# Designing a minibinder for a Salmonella replication initiation protein

The target is a replication initiation protein from Salmonella enterica, possibly a single domain of it.

Target sequence: MPFPSRPLCSDDLSHGIWRETLEDALRRPYIQANPQRRVWVLLFDVDHPLAAMAWDAAGLPPPTWTAQNPENGHAHIAYALSAPVAKSDAARLKPLRLLARIQHAMTDALSADRGYVGLITKTPNHARWCTTVGRP

Its binding site combines a helix, a strand edge and proline-rich loops, and the binder is a 65-residue miniprotein.

Starting binder: QYIDARKFTDYKDDSADYVGFRINTPDSTPDISYWGVFSVKDDKLSGVFRVKNGVATQIKEFKDQ

Predicted starting complex, target first:
Amino acid sequence: MPFPSRPLCSDDLSHGIWRETLEDALRRPYIQANPQRRVWVLLFDVDHPLAAMAWDAAGLPPPTWTAQNPENGHAHIAYALSAPVAKSDAARLKPLRLLARIQHAMTDALSADRGYVGLITKTPNHARWCTTVGRP
Amino acid sequence: QYIDARKFTDYKDDSADYVGFRINTPDSTPDISYWGVFSVKDDKLSGVFRVKNGVATQIKEFKDQ
């Protein structure tokens, strides 16, 4: 998983975010998934008690992972891309616009939070979350 | 409708009639992959397709565009 080399992370979002090495950041419950210059994963924030299963109801393929808050059932749903999309100023804008349309359609299908920008996500496999990941 | 999935590896061929983004899923194998597909000529999102043995089958239709 091509997380940033120095991702933003947090243990409590109300106390701020900061950068650490990837190794240390993965030990925090919240992490930046996409580097500033690349999108390698589509992230969705679904805010209801059965959120980790929302993809099945929406008719979408099984996600790369889900990370669910066991206290309220709210979940982040993640779909990794086999070929990440560049976001730099030199990047071609057409793939980014197409990816945004796909993300928007999936947001609607999942009834995901339209205000979620996807900078910070629940860290997959962190002990705070119930994480479902693909088979090895 | 058949789409040759090799035309959609990594969305980089902008002269194609269709572009796709391959999604990694837990049940992907060398023979099975999933793609979000956009029709360039029709200027609309075609849906999510499952590719099995070189044959693309639509598994999700999106209503927005």

All structures and effects on binding here are computed, not measured. Each variant changes the binder and is compared with the parent, the best design so far.

## The binder's sheet and adjoining loops

Problem: True or false: Tyr11→Trp/Ile59→Glu weakens binding.

Solution: True, as predicted, and no reliable pose emerges. Loop residue Tyr11 hydrogen-bonds to the target's Pro84 backbone and lies against Val85 and Pro95, while Ile59 grazes target Gly59 and Pro61. Added bulk or added charge could be responsible.

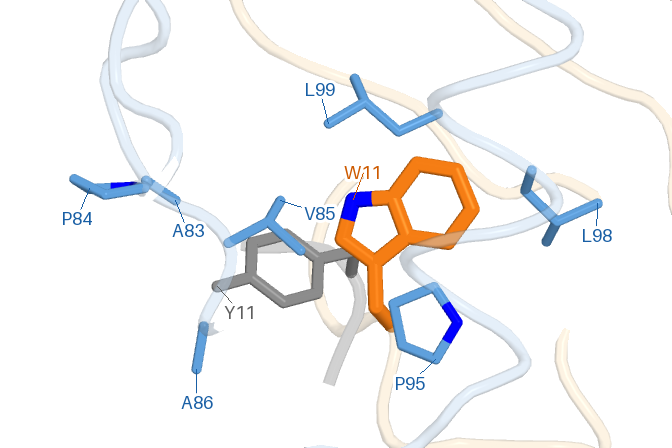
Tyr11→Trp near target Pro84, Val85 and Pro95, with the old side chain gray, the new one orange and target residues blue. Here and below, any dashes link polar atoms that lie close in one sampled model; the text counts only contacts that most of the models share.

Problem: Does the Phe38→Trp variant hold the target more tightly?

Solution: Seemingly not; its predicted grip loosens greatly, leaving the pose uncertain. From strand 4, Phe38 rests on Leu98 and Arg101 of the target helix, where a double ring may not fit.

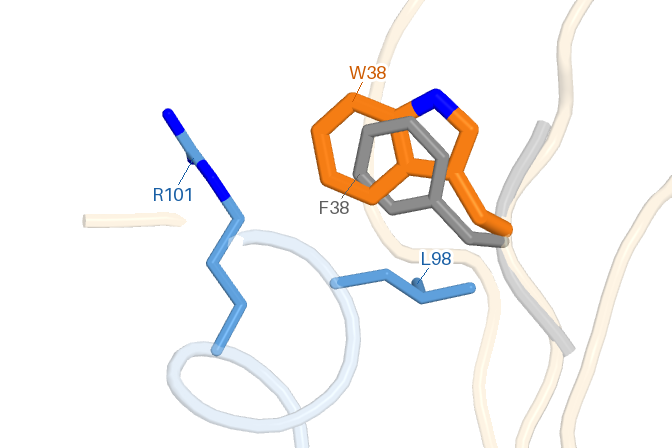
Phe38→Trp beside target Leu98 and Arg101.

Problem: Does Phe21→Arg/Arg22→Asn/Asn24→Asp strengthen, weaken or preserve binding?

Solution: It weakens it sharply, by this estimate, with no dependable pose. Phe21, on strand 3, covers target Val85, Pro95, Leu98, Leu99 and Ile102, while Arg22 and Asn24 pair backbones with target Ser82 and Ala80. Burying arginine in that oily patch is a plausible cause, though not isolated.

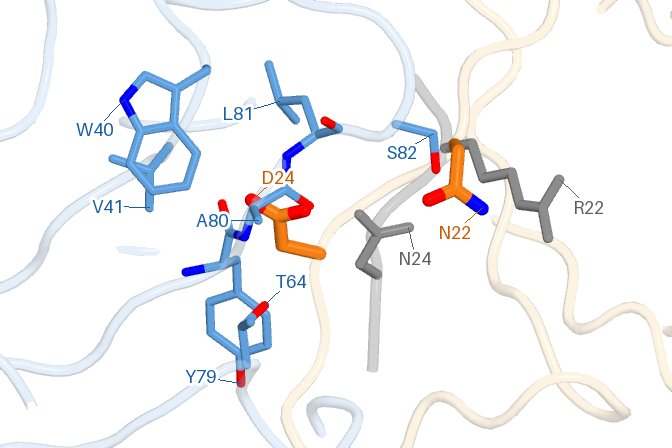
Asn24→Asp and Arg22→Asn, laid onto the parent's pose, near target Thr64, Ala80 and Ser82.

Problem: Estimate whether Asn24→Ile/Phe38→Tyr/Lys60→Pro improves, impairs or maintains binding.

Solution: It likely impairs it severely, and the pose is unresolved. In the parent, Asn24 bonds to target Thr64, Ala80 and Ser82, Phe38 meets the helix, and Lys60 bonds to the target's Ala58 backbone. Proline could distort the binder's strand 6, but the changes cannot be separated here.

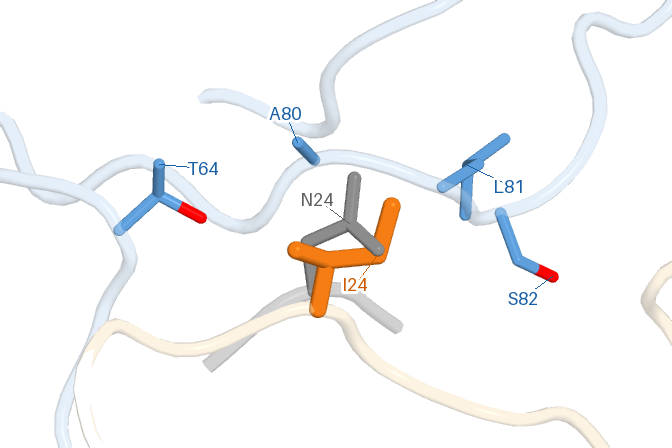
Asn24→Ile near target Thr64, Ala80, Leu81 and Ser82.

Problem: Put plainly, does Phe38→His help or harm binding?

Solution: It harms predicted binding, and no trustworthy pose results. A smaller, more polar ring probably covers target Leu98 and Arg101 less well.

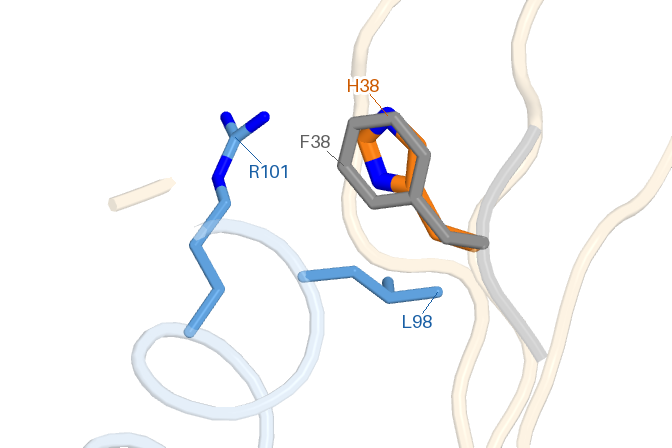
Phe38→His beside target Leu98 and Arg101.

## Loops and peripheral positions

Problem: What is Asp64→Asn likely to do to binding?

Solution: Likely diminish it, with the pose left in doubt. Asp64, in the binder's tail, sits near target Asp108, so removing its charge should ease repulsion. That contact does not explain the result.

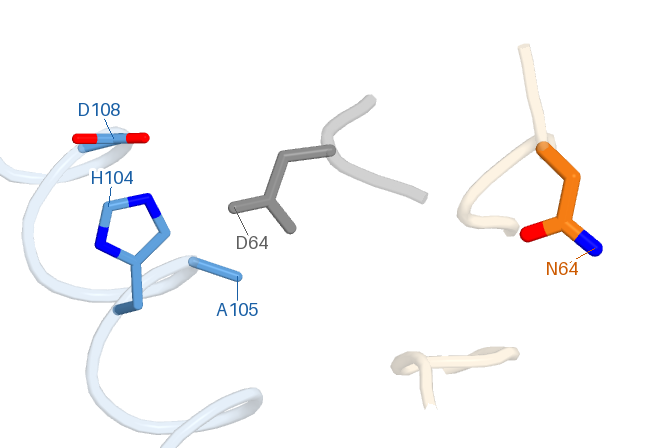
Asp64→Asn, laid onto the parent's pose, near target His104, Ala105 and Asp108.

Problem: True or false: Thr25→Val makes a weaker binder.

Solution: True in the prediction, which settles on no firm pose. Loop residue Thr25 touches target Pro61. Valine keeps the shape but lacks the hydroxyl, suggesting that polarity matters here.

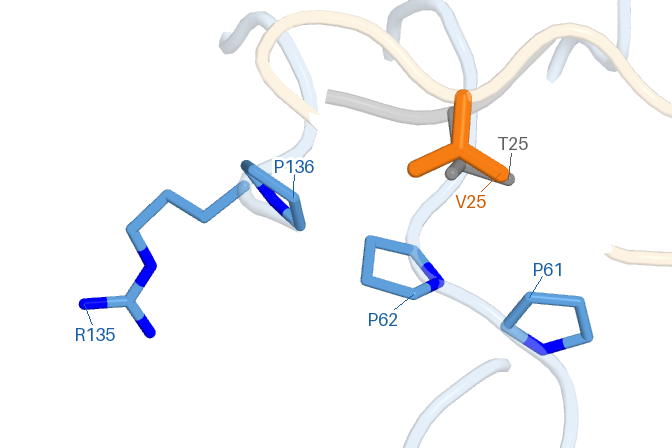
Thr25→Val near target Pro61 and Pro62.

Problem: Does the Arg22→Val variant hold on more tightly?

Solution: Seemingly not; its modelled grip loosens and its placement is uncertain. Arg22 lies against target Ser82 and pairs with its backbone. Valine could also make that backbone bond, so the loss may involve side-chain packing.

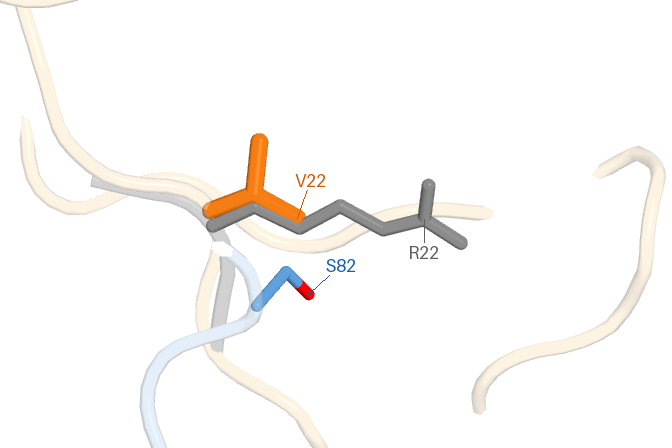
Arg22→Val beside target Ser82.

Problem: What is your best estimate for Lys52→Glu: stronger, weaker or preserved binding?

Solution: Stronger, by this estimate, and the variant becomes the parent. Neither residue at this strand 5 position steadily touches the target, so contacts cannot explain the gain.

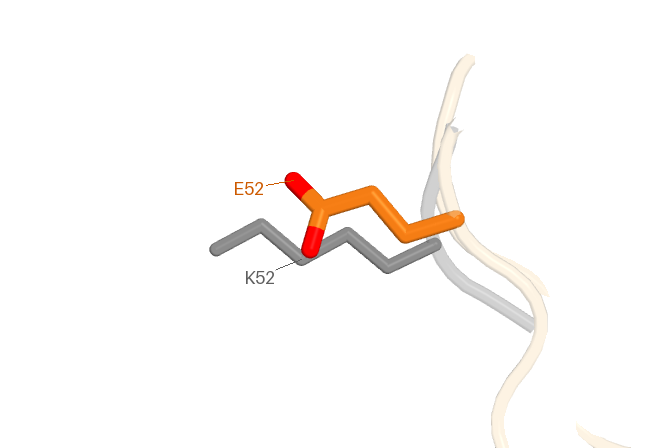
Lys52→Glu, with no target residue close enough to draw.

Problem: Estimate whether Thr25→Ser/Phe62→Leu improves, impairs or maintains binding.

Solution: It likely improves it, and both changes carry forward. Ser25 trades contact with target Pro61 for a hydrogen bond to the Pro62 backbone. In the tail, Leu62 keeps target Ala105 and Met106 but leaves Leu60. The binder's Tyr11 also reaches target Ala83, and its Gln65 bonds to target Arg114. Neither change can be credited alone.

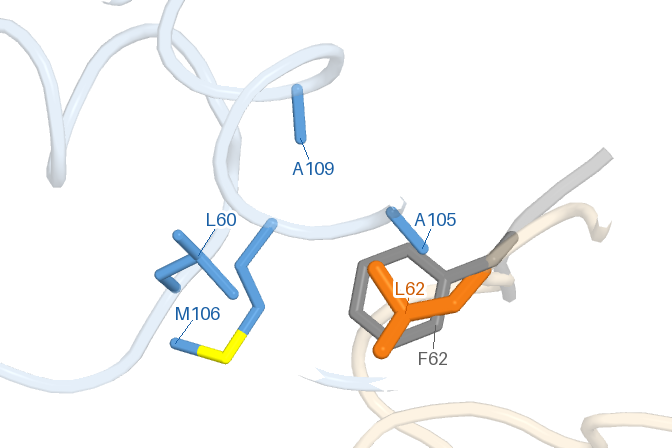
Phe62→Leu near target Leu60, Ala105 and Met106.

## The middle of the interface and its rim

Problem: Does Phe21→Gln help or harm binding?

Solution: It harms predicted binding badly, leaving no credible pose. Glutamine puts a polar amide where the ring met target Val85, Leu98, Leu99 and Ile102, a patch that apparently needs a hydrophobic partner.

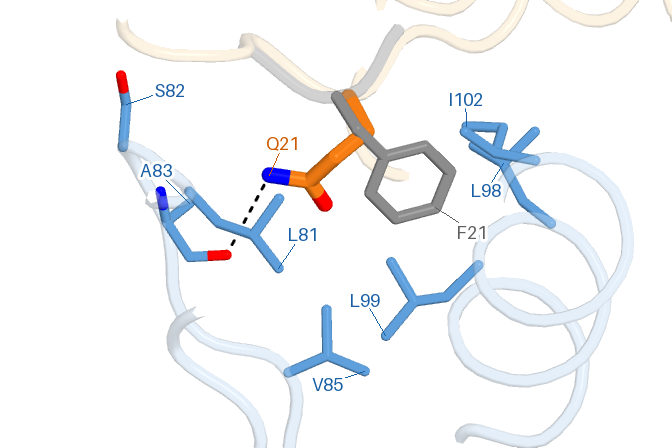
Phe21→Gln among target Val85, Leu98, Leu99 and Ile102.

Problem: What is Asn24→Ile alone likely to do?

Solution: Likely little, so the parent stays. Ile24 retains the backbone bonds to target Thr64 and Ala80, and replaces a hydrogen bond to Ser82 with packing against Leu81 and Ser82. The exchange appears about even.

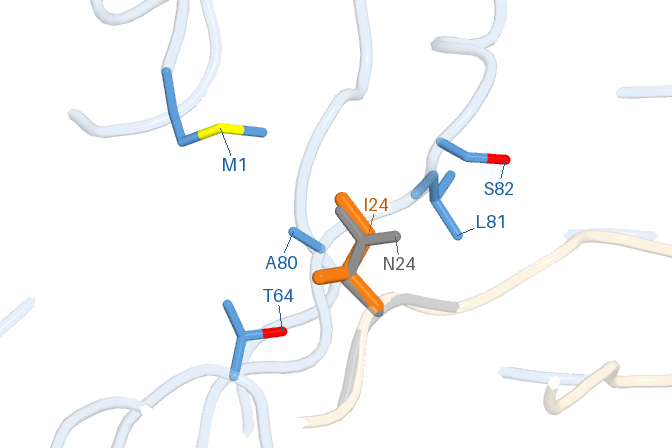
Asn24→Ile beside target Ala80, Leu81 and Ser82.

Problem: True or false: Phe38→Tyr alone weakens binding.

Solution: False; predicted binding barely shifts, and Phe38 stays. Tyrosine keeps both helix contacts and adds a hydrogen bond to target Arg101, but the binder's Asp43 loses its salt bridge to that arginine, perhaps cancelling the gain.

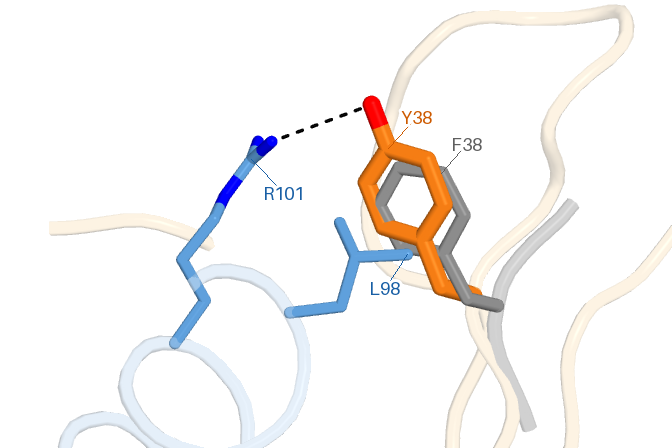
Phe38→Tyr beside target Leu98 and Arg101.

Problem: Does the Lys60→Asn variant grip more tightly?

Solution: Seemingly not; the computed grip loosens. Asn60 still bonds to the target's Ala58 backbone and touches Leu60, but no longer packs against Ala58, and binder Val48 loses target Pro61. Lysine's long carbon chain probably matters. Together with the two preceding variants, this casts suspicion on proline in Asn24→Ile/Phe38→Tyr/Lys60→Pro, although that parent differed.

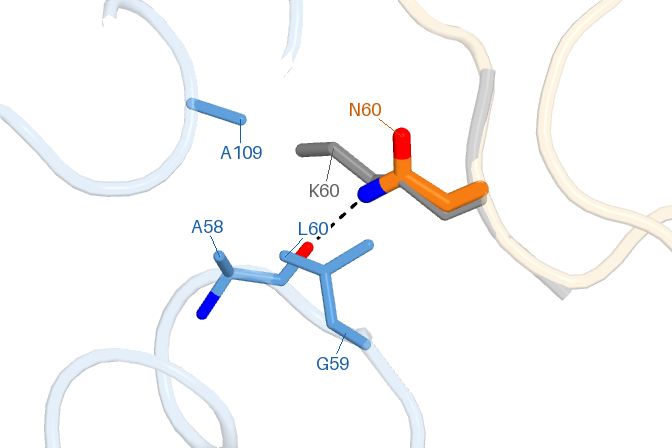
Lys60→Asn near target Ala58 and Leu60.

Problem: Would you estimate that Ile59→Gln strengthens, weakens or preserves binding?

Solution: It weakens it greatly, by this estimate. Gln59 still brushes target Gly59 but loses Pro61, and binder Tyr11 leaves target Ala83. Such light contacts hardly explain the drop; isoleucine may also support the binder's strand 6.

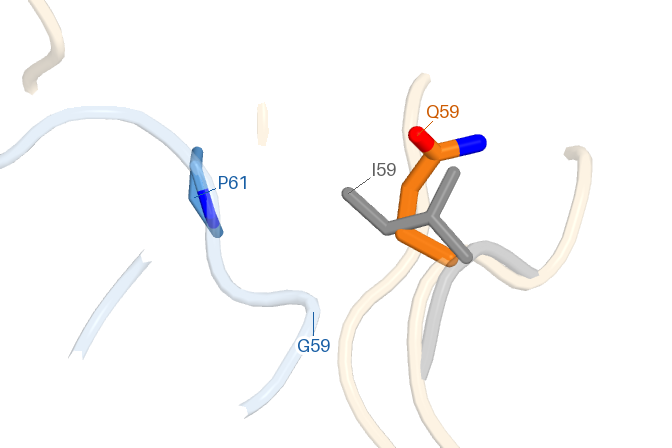
Ile59→Gln near target Gly59 and Pro61.

Problem: Estimate whether Ile23→Leu improves, impairs or maintains binding.

Solution: It likely improves it, giving a new parent. Both loop residues rest on target Tyr79. Binder Val19 now reaches target Leu98, while Gln65 releases target Arg114. Leucine's different branching may seat the loop better.

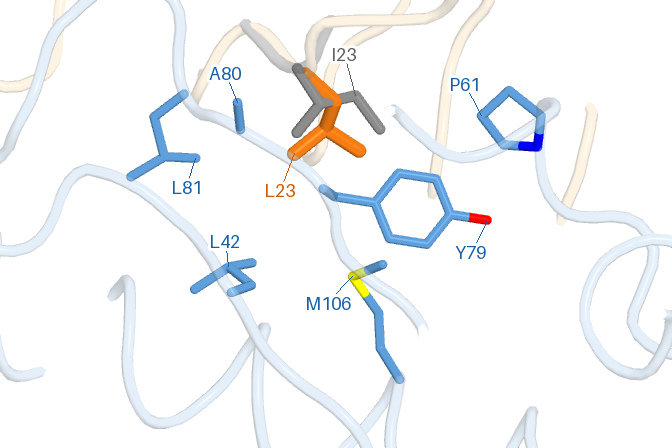
Ile23→Leu near target Tyr79, Leu81 and Met106.

Problem: Put plainly, does Phe38→Glu help or harm binding?

Solution: It harms predicted binding heavily. Glu38 still touches target Leu98 and forms a salt bridge with Arg101, but no longer packs against that arginine. Binder Tyr11 shifts from target Ala83, Pro84 and Val85 toward Lys94 and Leu98. A charge pair seemingly cannot replace the ring.

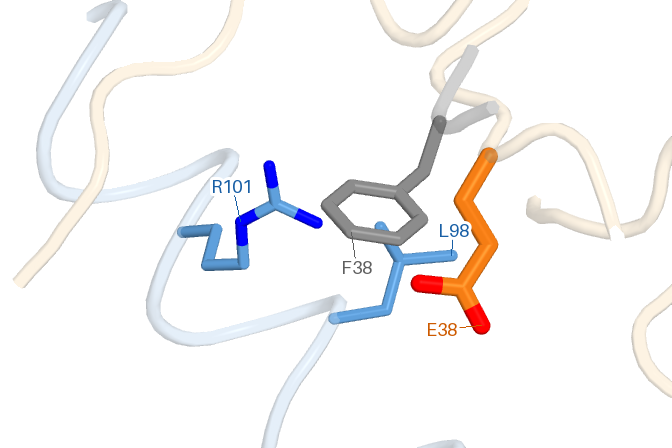
Phe38→Glu beside target Leu98 and Arg101.

## The binder's early strands and loops

Problem: What is Lys12→Ser/Asn24→Leu likely to do to binding?

Solution: Likely almost nothing, and neither change is kept. Ser12 lacks the backbone bond Lys12 made to target Arg92, and binder Asp14 loses its salt bridge there. Leu24, like isoleucine, keeps its backbone bonds and packs against target Ala80, Leu81 and Ser82. The Arg92 contacts appear dispensable, unless that packing compensates.

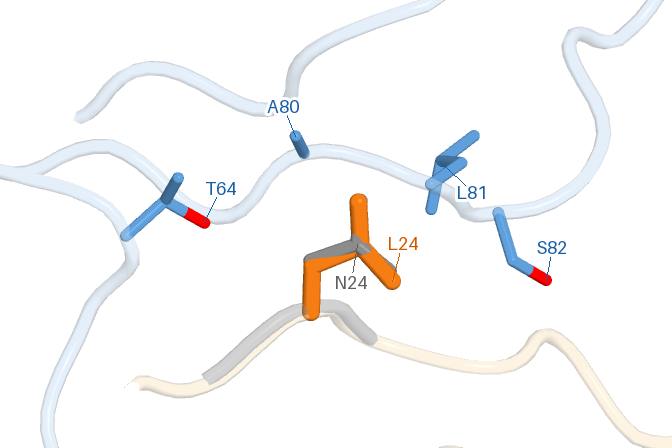
Asn24→Leu near target Thr64, Ala80, Leu81 and Ser82.

Problem: True or false: Tyr2→Gln/Phe8→Leu/Thr9→Ser weakens binding.

Solution: False; predicted binding strengthens, and all three changes are kept. These positions on strands 1 and 2 have no lasting target contact before or after. Binder Tyr11 gains a bond to the target's Ala83 backbone, while Val19 leaves target Leu98. The effect is presumably indirect and cannot be assigned to one change.

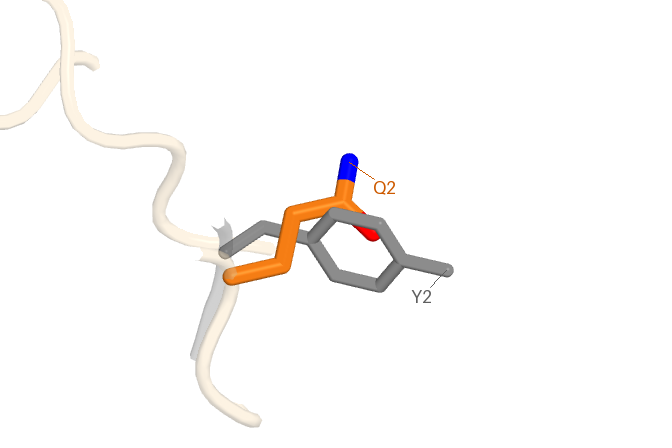
Tyr2→Gln, with no target residue close enough to draw.

## The whole interface

The best design carries Tyr2→Gln/Phe8→Leu/Thr9→Ser/Ile23→Leu/Thr25→Ser/Lys52→Glu/Phe62→Leu. It is predicted to bind far better than the starting design, with a confidently modelled interface.

Final binder: QQIDARKLSDYKDDSADYVGFRLNSPDSTPDISYWGVFSVKDDKLSGVFRVENGVATQIKELKDQ

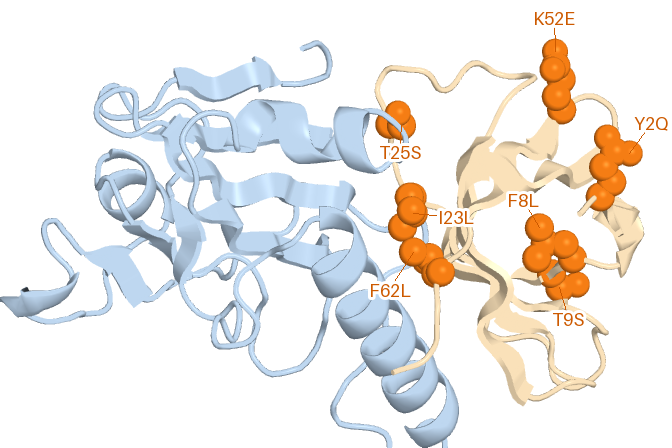
The final complex, with the target pale blue, the binder pale orange and side chains that differ from the start as orange spheres.

The predictions favor two aromatic anchors on the binder: Phe21 against target Val85, Leu98 and Leu99, and phenylalanine or tyrosine at 38 against target Leu98 and Arg101. Between them and the target's loops, binder positions 22 and 24 pair backbones with target Ser82 and Ala80. Arginine is preferred to valine at 22, whereas 24 accepts asparagine, isoleucine or leucine.

Around this core, the predictions favor Leu23 against target Tyr79, a hydroxyl at 25 near target Pro62, Ile59, and the long Lys60 beside target Ala58 and Leu60. The best design also places Tyr11 along the target's Ala83 to Val85 loop, Leu62 on target Ala105 and Met106, and both Asp43 and Asp64 in salt bridges with target Arg101.

The predictions argue against polar or charged replacements at binder positions 21 and 59, tryptophan, histidine or glutamate at 38, valine at 25, and asparagine or probably proline at 60. They also argue against neutralizing Asp64, even though it starts beside a like charge.